# Mutating a minibinder against a polyketide cyclase

The target was a polyketide cyclase from Paracoccaceae.

Target sequence: MIEIEHRIRIECDLETVWRILADIPSWPGWTPTVSGASVLPGDGLKRFVLKQSMQRAATWTVTDWRQGNGFIWERVDGRLCYRAEHSLLCEEKNVISIARLWVTGAGVVTRLLMAPIFKTVVAVENRALKQRCETAGTLGGGVQERPSEDKNDV

Starting minibinder: RSLASLLRRAIRIFRKAFRYIKIIFRAMDGDDDDDDDDDDDDDDDDDEEIEQLARKMRGQDRSTKLATALLFLLQTLFQIYEEIASYLAQ

In silico complex, binder last:
């Protein structure tokens, strides 16, 4: 079983982070790894068709929707079973975004090759969420300065 | 499935990844919209994705750009592995 977790601190209020995260059809506009996202109509569980770059489109089914705090969704692709979780924790004036992914049904060689790919996907998506949220949260505000460089070009 | 067919698919996968990675590196150099696109007539379905990627990369920091380029490289290697494994298992 592949098991991946990535955490990132977002300097933004929880409501804004949730609004951006939960708007899955808008992900192609800011997520580097997602080129298409659409809602499948129905009266059952929420379902989305997600097109990730260099991959075929796949259907993700929400199995747990935690309004304001995150969600869990699942994808089945033959023998491969994917479960992904997006969780938001409020930490003072910041939000911790936790992305988790579990993949079962892969053989040993495939697990070894897929793990670094999925670790990178999750990290890229979480970093993109941070940047999107902090840009939205700083409209009309000051820009956070970086620490000074440890070396001067003289 | 023939060996020639395998090689053609592998080259297509590699060429597609190169287009994606090239866009990311252009975004890191601060290139703007003055790029000439020499579009090949191989695959029209990817032009929308590549344009979206170019727009999104302008807003990302350097670490995210590098991670995204690494990801596309890793995905390419994995896809080629899958093609080879499928060919050998037939």
């Amino acid at each position: 079983m592949i098991e991946i977790e990535h955490r990132i601190r977002i300097e933004c209020d929880l409501e804004t982070v949730w609004r951006i995260l939960a708007d899955i059809p808008s992900w192609p506009g800011w997520t580097p790894t997602v080129s298409g996202a659409s809602v499948l109509p129905g009266d059952g569980l929420k379902r989305f068709v997600l097109k990730q770059s260099m991959q075929r489109a796949a259907t993700w089914t929400v199995t747990d929707w935690r309004q304001g705090n995150g969600f869990i969704w699942e994808r089945v692709d033959g023998r491969l079973c994917y479960r992904a979780e997006h969780s938001l924790l409020c930490e003072e004036k910041n939000v911790i975004s936790i992305a988790r992914l579990w993949v079962t049904g892969a053989g040993v060689v495939t697990r070894l090759l897929m793990a670094p790919i999925f670790k990178t996907v999750v990290a890229v998506e979480n970093r993109a969420l941070k940047q999107r949220c902090e840009t939205a949260g700083t409209l009309g505000g000051g820009v956070q300065e970086r620490p000074s460089e440890d070396k001067n070009d003289v | 499935r023939s060996l020639a067919s395998l090689l053609r698919r592998a080259i297509r996968i590699f060429r597609k990844a190169f287009r994606y990675i090239k866009i990311i590196f252009r975004a890191m150099d601060g290139d703007d919209d003055d790029d000439d696109d020499d579009d090949d007539d191989d695959d029209d379905d990817d032009d929308e994705e590549i344009e979206q990627l170019a727009r999104k990369m302008r807003g990302q920091d350097r670490s995210t750009k590098l991670a995204t380029a690494l990801l596309f490289l890793l995905q390419t290697l994995f896809q080629i592995y899958e093609e080879i494994a499928s060919y050998l298992a037939q």

Every structure and every effect on binding described here was computed, not measured.

## Helix 2 and the target loop around P32

The first mutant carried K56->E, and its predicted grip on the target loosened drastically. In the starting design, K56 of binder helix 2 lay against the target stretch from P28 to P32, where a short helix runs into a loop, and formed hydrogen bonds to the backbone of target P28, T31 and V34. With glutamate in its place, the complex could no longer be modelled with confidence.

Backbone carbonyl oxygens accept hydrogen bonds, and the positively charged amino group of lysine is a good donor to them. Glutamate is shorter, negatively charged and normally unable to donate. The likely lesson is that this site needed a donor and that the binder's placement depended on it. The starting design remained the parent.

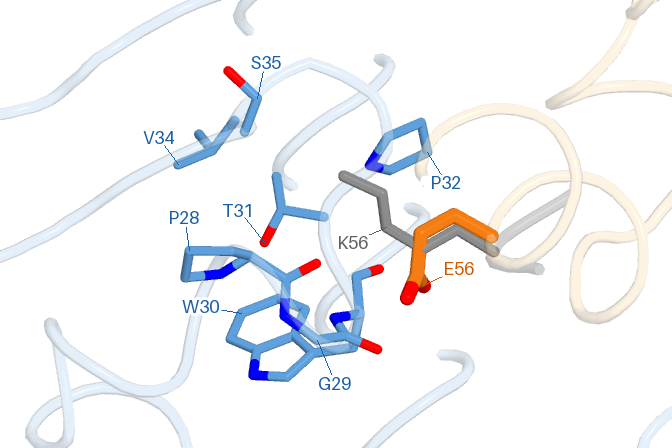
K56->E beside target P28 to P32, V34 and S35, with the old side chain in gray, the new one in orange and target residues in blue. Here and below, any dashes link polar atoms that lie close in one sampled model; the description keeps to bonds found in a majority of the models.

## Helix 3 along the long target helix

Relative to the parent, Y81->L seemed in the prediction to disfavor complex formation. Y81, toward the far end of binder helix 3, rested on target V109 and L113. Leucine still reached L113 but lost V109. Both side chains can cover a nonpolar surface, so the difference was probably one of reach, with the longer, flatter tyrosine spanning neighboring turns of the target helix. Tyrosine was kept.

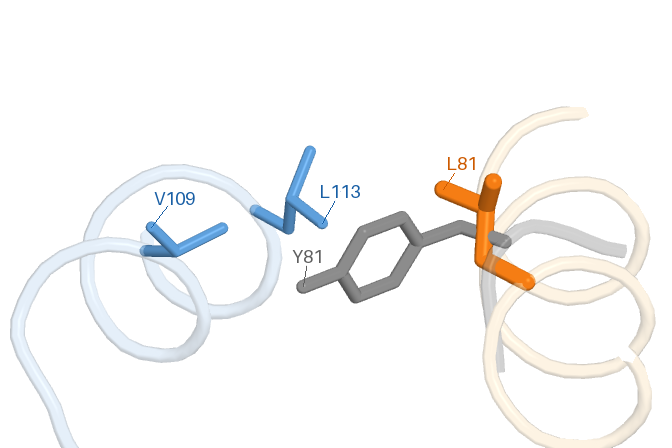
Y81->L with target V109 and L113.

With A67->L, predicted binding improved over the parent. A67, early in binder helix 3, only grazed target T120 and V124, whereas leucine made firm contact with T120. Threonine offers a methyl group as well as a hydroxyl, so it can partner a nonpolar side chain. Leucine also sits comfortably in a helix, and it plausibly filled space that alanine had left open. This mutant became the parent.

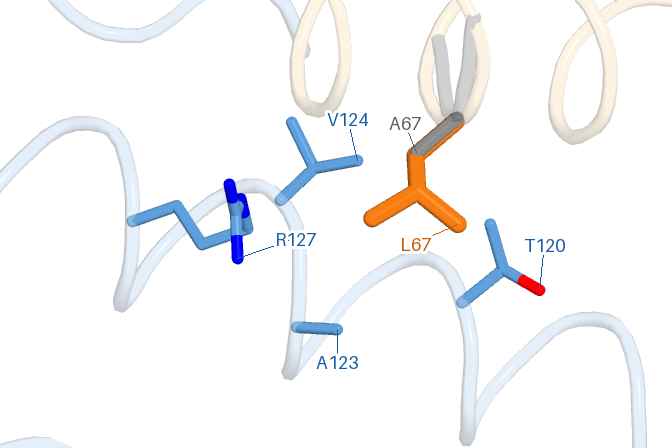
A67->L with target T120, A123, V124 and R127.

## The acidic loop and the flanks of helices 2 and 3

Should D38->F be made, the prediction ran, recognition of the target would continue essentially unaltered. D38 lay in the binder's long, aspartate-rich loop and had no lasting contact with the target. Phenylalanine found none either. Even a swap from a small charged side chain to a large aromatic one can mean little when there is no partner nearby. The parent was retained.

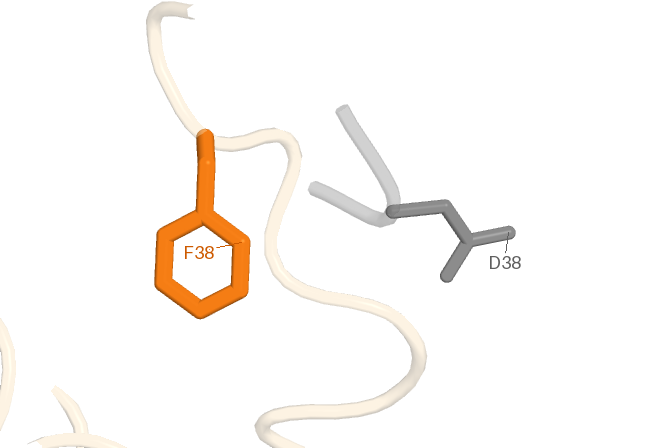
D38->F, with the old binder laid onto the new pose and no target residue close enough to be drawn.

For the mutant L53->F + L77->I, the modelled grip on the target tightened. In binder helix 2, both L53 and its replacement leaned on target P32. In helix 3, neither L77 nor I77 touched the target consistently. Elsewhere, binder Q75 gained contact with target I117.

Aromatic rings often pair well with proline, which makes F53 an attractive explanation. However, I77 could have adjusted how the binder's helices fitted together, and neither mutation was tried alone, so the gain belongs to the pair. Both were carried forward, along with L67, in the new parent.

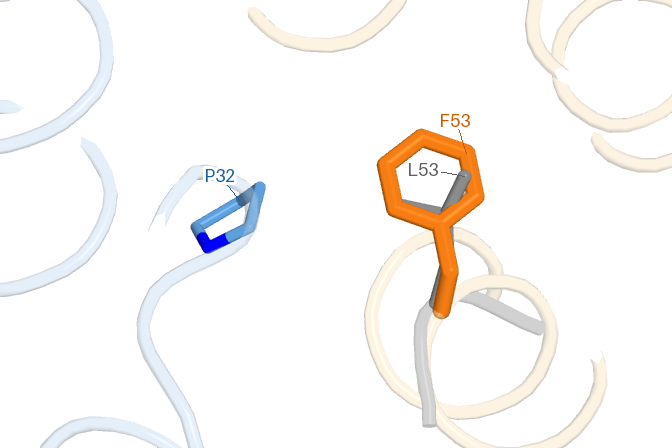
L53->F with target P32.

## The side facing target M54

Compared with this parent, D46->E + Q79->N appeared to leave predicted complex formation unaffected. Binder position 46, in the acidic loop, stayed clear of the target with either side chain. Q79 in helix 3 made a hydrogen bond to the backbone of target M54, and the shorter asparagine preserved it. Nearby, binder Q75 left target I117 and settled against target Q55, forming a hydrogen bond there. That exchange may have been roughly even. Neither mutation was adopted.

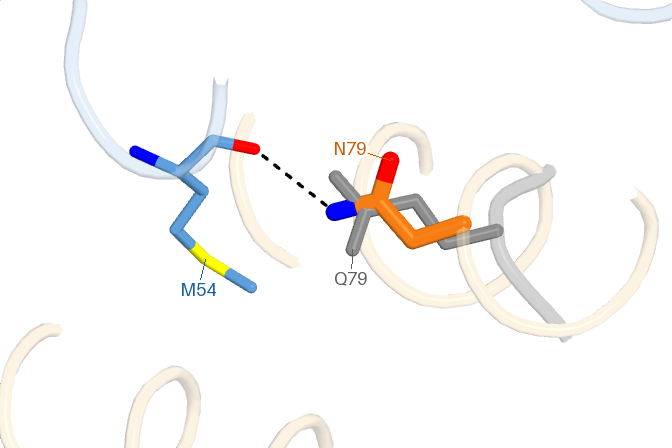
Q79->N with target M54.

With K16->Q + D37->V, computed binding held steady. K16 in binder helix 1 had touched target M54 in the starting design, but it no longer did so reliably in the parent, and glutamine made no lasting contact either. Position 37, in the acidic loop, was away from the target before and after. Binder K56 picked up contact with target P28, with no evident benefit. Both mutations removed charges that had no steady partner on the target, and the parent stayed as it was.

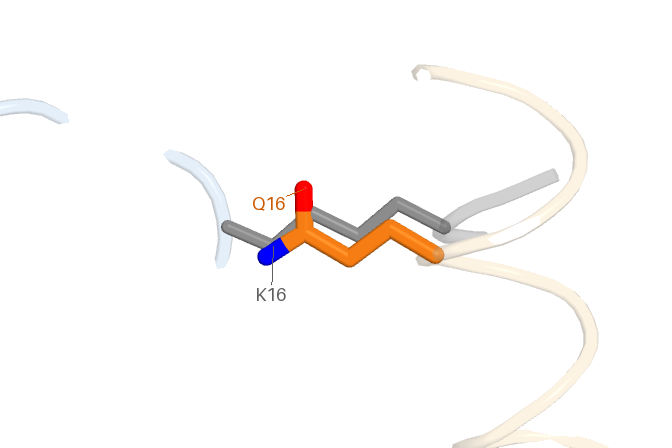
K16->Q, with no target residue near enough to be drawn.

If Q79->N were made alone, recognition of the target was expected to stay much the same. The hydrogen bond to the backbone of target M54 again survived. Binder Q75 again traded target I117 for a hydrogen bond to target Q55, and binder Y20 came to rest on M54. Glutamine and asparagine end in the same amide group, so this site apparently accepted either length as a way of delivering it. The parent kept Q79.

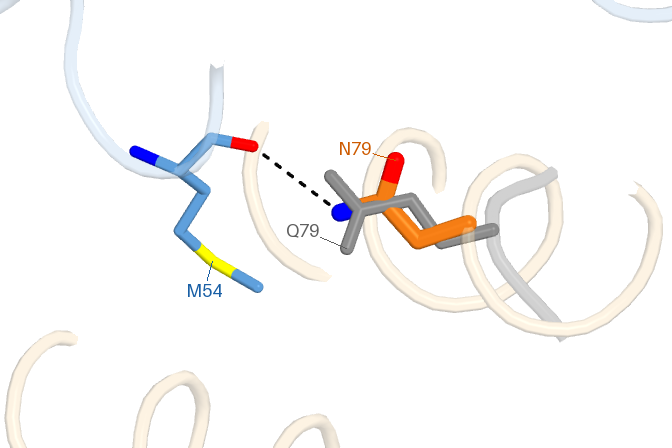
The single mutation Q79->N with target M54.

For K16->Q alone, the predicted grip neither tightened nor loosened. Glutamine merely brushed target M54, where the parent's lysine had no stable contact. Together with the earlier double mutant, this suggested that the positive charge at this edge of binder helix 1 contributed little. The mutation was not kept.

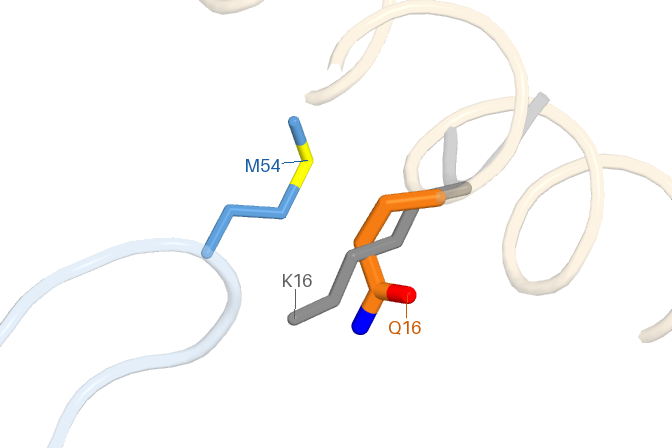
The single mutation K16->Q with target M54.

## Between target P32 and the helix bearing R127

Relative to the parent, Q60->L seemed to make no real difference to modelled complex formation. Q60, in the binder loop between helices 2 and 3, lay against target P32 and formed a hydrogen bond to target Q131. Leucine kept P32, gave up the hydrogen bond and reached target A128. Elsewhere, binder K56 gained target P28 and binder Q79 gained side-on contact with target M54, while binder Q75 lost target I117. Added nonpolar contact may have offset the lost polar one, as can happen at a site with partners of both kinds. Q60 stayed.

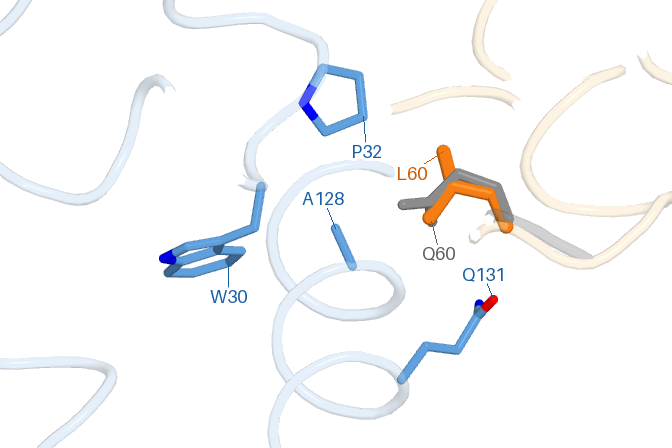
Q60->L with target W30, P32, A128 and Q131.

With A4->P + T68->V, predicted binding stayed level with the parent. Position 4, near the start of binder helix 1, was out of contact with the target as alanine and as proline. T68 in helix 3 only skimmed target P32 and V124, while valine fitted against V124, and binder K56 again reached target P28. Valine resembles threonine in shape but has a methyl in place of the hydroxyl, which suits a nonpolar neighbor. The closer contact brought the pair no clear advantage, and both were set aside.

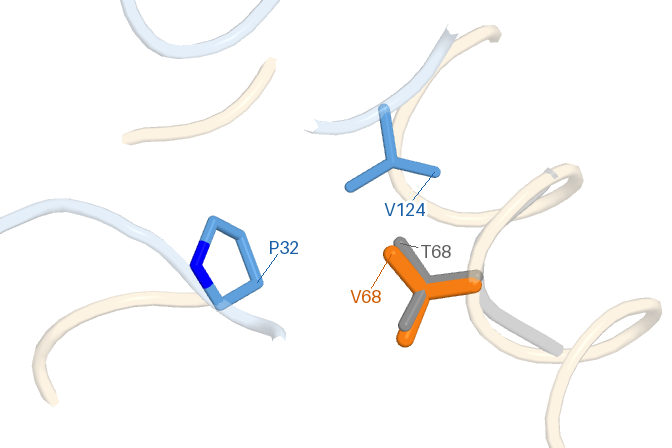
T68->V with target P32 and V124.

Should M57->F + S63->G be introduced, recognition of the target was predicted to deteriorate sharply. M57 in binder helix 2 sat against target P32, which phenylalanine hardly reached. At the start of helix 3, serine and glycine alike had only marginal contact with target R127. Binder K56 lost contact with target W30, while binder Y20 gained target M54.

The rigid ring may have fitted poorly where flexible methionine had adapted, disturbing the neighboring K56. Glycine may also have weakened the start of helix 3, since it makes the backbone more flexible. Neither mutation was isolated, so either or both could have been responsible. The parent was unchanged.

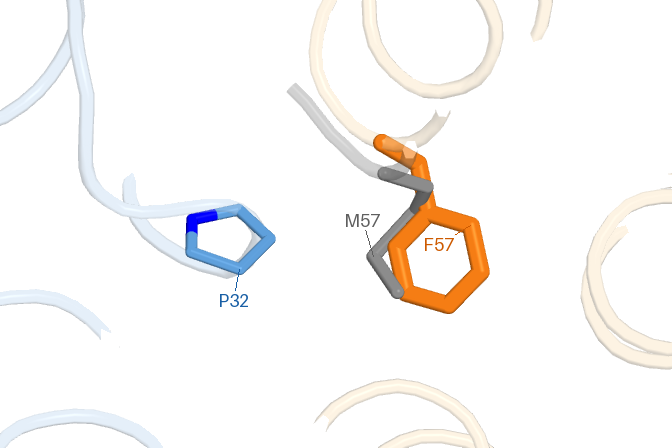
M57->F with target P32.

For S63->E + T68->V, the computed grip on the target was about as firm as the parent's. Where binder S63 had only grazed target R127, glutamate lay along it and formed a salt bridge. Binder V68 once more met target V124. The new contacts looked favorable and do not by themselves explain the flat result. One possibility is that R127, already engaged by binder D61, had little more to offer, especially as exposed salt bridges compete with water. Neither mutation was carried forward.

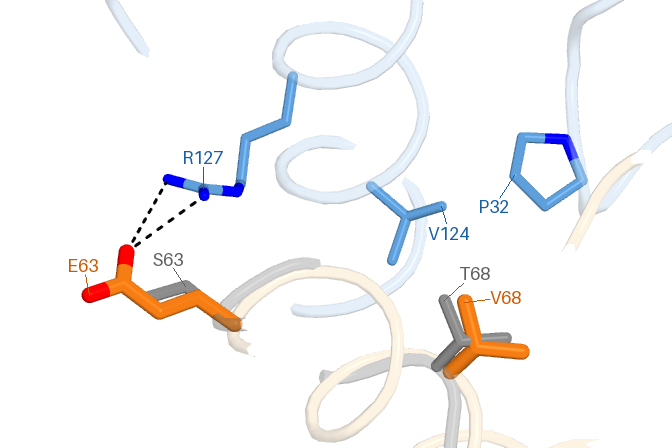
S63->E + T68->V with target P32, V124 and R127.

## The rim of the interface

Against the parent, F72->V appeared to leave predicted complex formation about where it was. F72 in binder helix 3 covered target S53 and M54, and the smaller valine retained only M54. Binder A17 lost target M54, binder Q75 lost target I117, and binder K56 gained target P28. The contacts give no clear reason why these losses cost so little, but the full aromatic ring was evidently not required here. The parent kept F72.

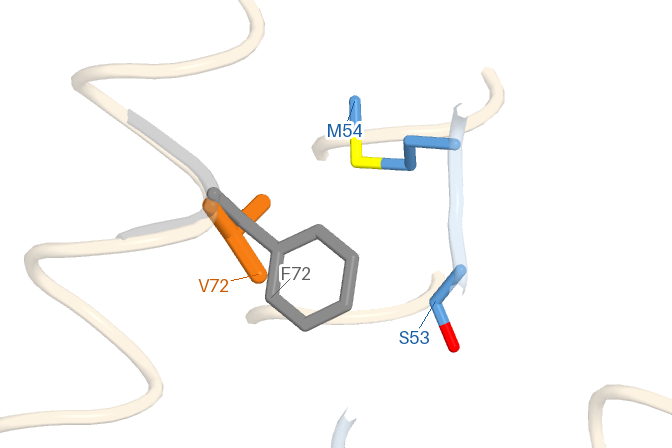
F72->V with target S53 and M54.

With F14->L + G59->P, modelled binding held steady. Position 14 in binder helix 1 had no persistent target contact with either residue. At the end of helix 2, glycine and proline both lightly touched target Q131. The backbone of binder D61 lost its hydrogen bond to Q131, while binder Q60 gained target A128 and binder K56 gained target P28. Proline restricts the backbone, and it may have reshaped this turn with little net effect. The pair was not adopted.

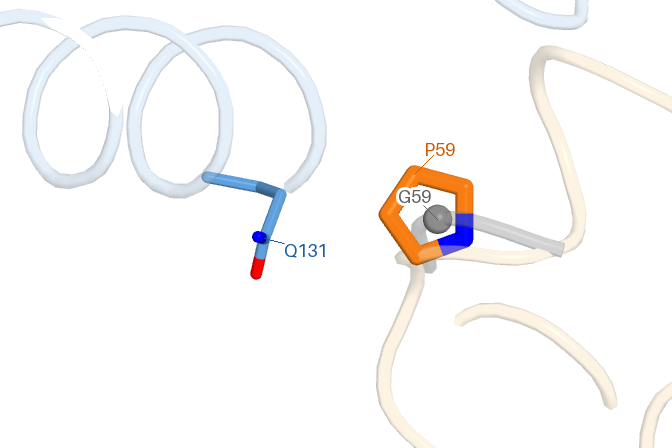
G59->P with target Q131.

Were D29->N to be made, recognition of the target was expected to continue much as before. Neither side chain at this position in binder helix 1 engaged the target, so removing the charge probably mattered little. Binder K56 gained target P28, a small shift already seen in several unrelated mutants with level outcomes. The parent was retained.

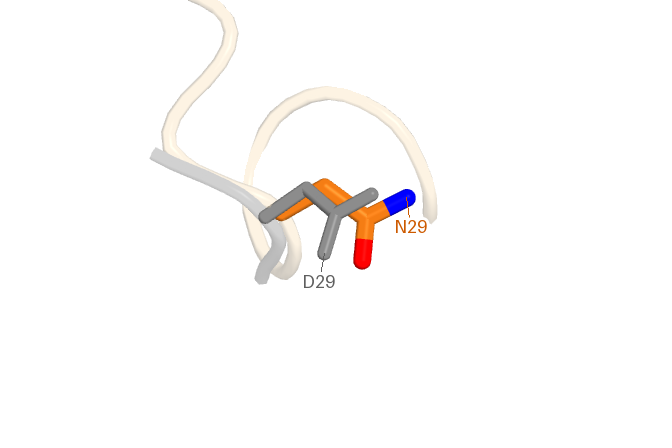
D29->N, with no target residue close enough to appear.

## The interface as a whole

The best design carried L53->F + A67->L + L77->I. It was predicted to bind far better than the starting design, and its interface was modelled with confidence.

Final sequence: RSLASLLRRAIRIFRKAFRYIKIIFRAMDGDDDDDDDDDDDDDDDDDEEIEQFARKMRGQDRSTKLLTALLFLLQTIFQIYEEIASYLAQ

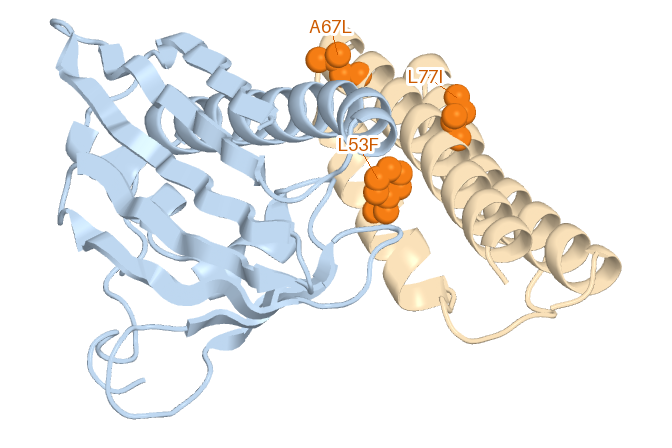
The whole final complex, with the target in pale blue, the binder in pale orange and the side chains that differ from the start as orange spheres.

The predictions favored a long, largely nonpolar face on binder helix 3, with L67, L71, L74, F78 and Y81 covering the target helix from V109 to V121. Leucine was preferred to alanine at 67, and tyrosine to leucine at 81. L71, L74 and F78 were never mutated, so their importance is inferred from contacts alone.

On binder helix 2, the predictions favored lysine at 56 as a donor to the target backbone at P28, T31 and V34, with F53 and M57 against target P32. The support for F53 came only in combination with I77. Polar contacts completed the interface, with binder E49 meeting target S35, and binder D61 and T64 meeting target R127 and Q131.

The rim was more permissive, accepting either amide at binder 79, glutamine or leucine at 60, and phenylalanine or valine at 72. Mutants with changes in helix 1 or the acidic loop offered no predicted gain. The changes to avoid were an acidic residue at 56, a shorter aliphatic side chain at 81, and phenylalanine at 57 combined with glycine at 63.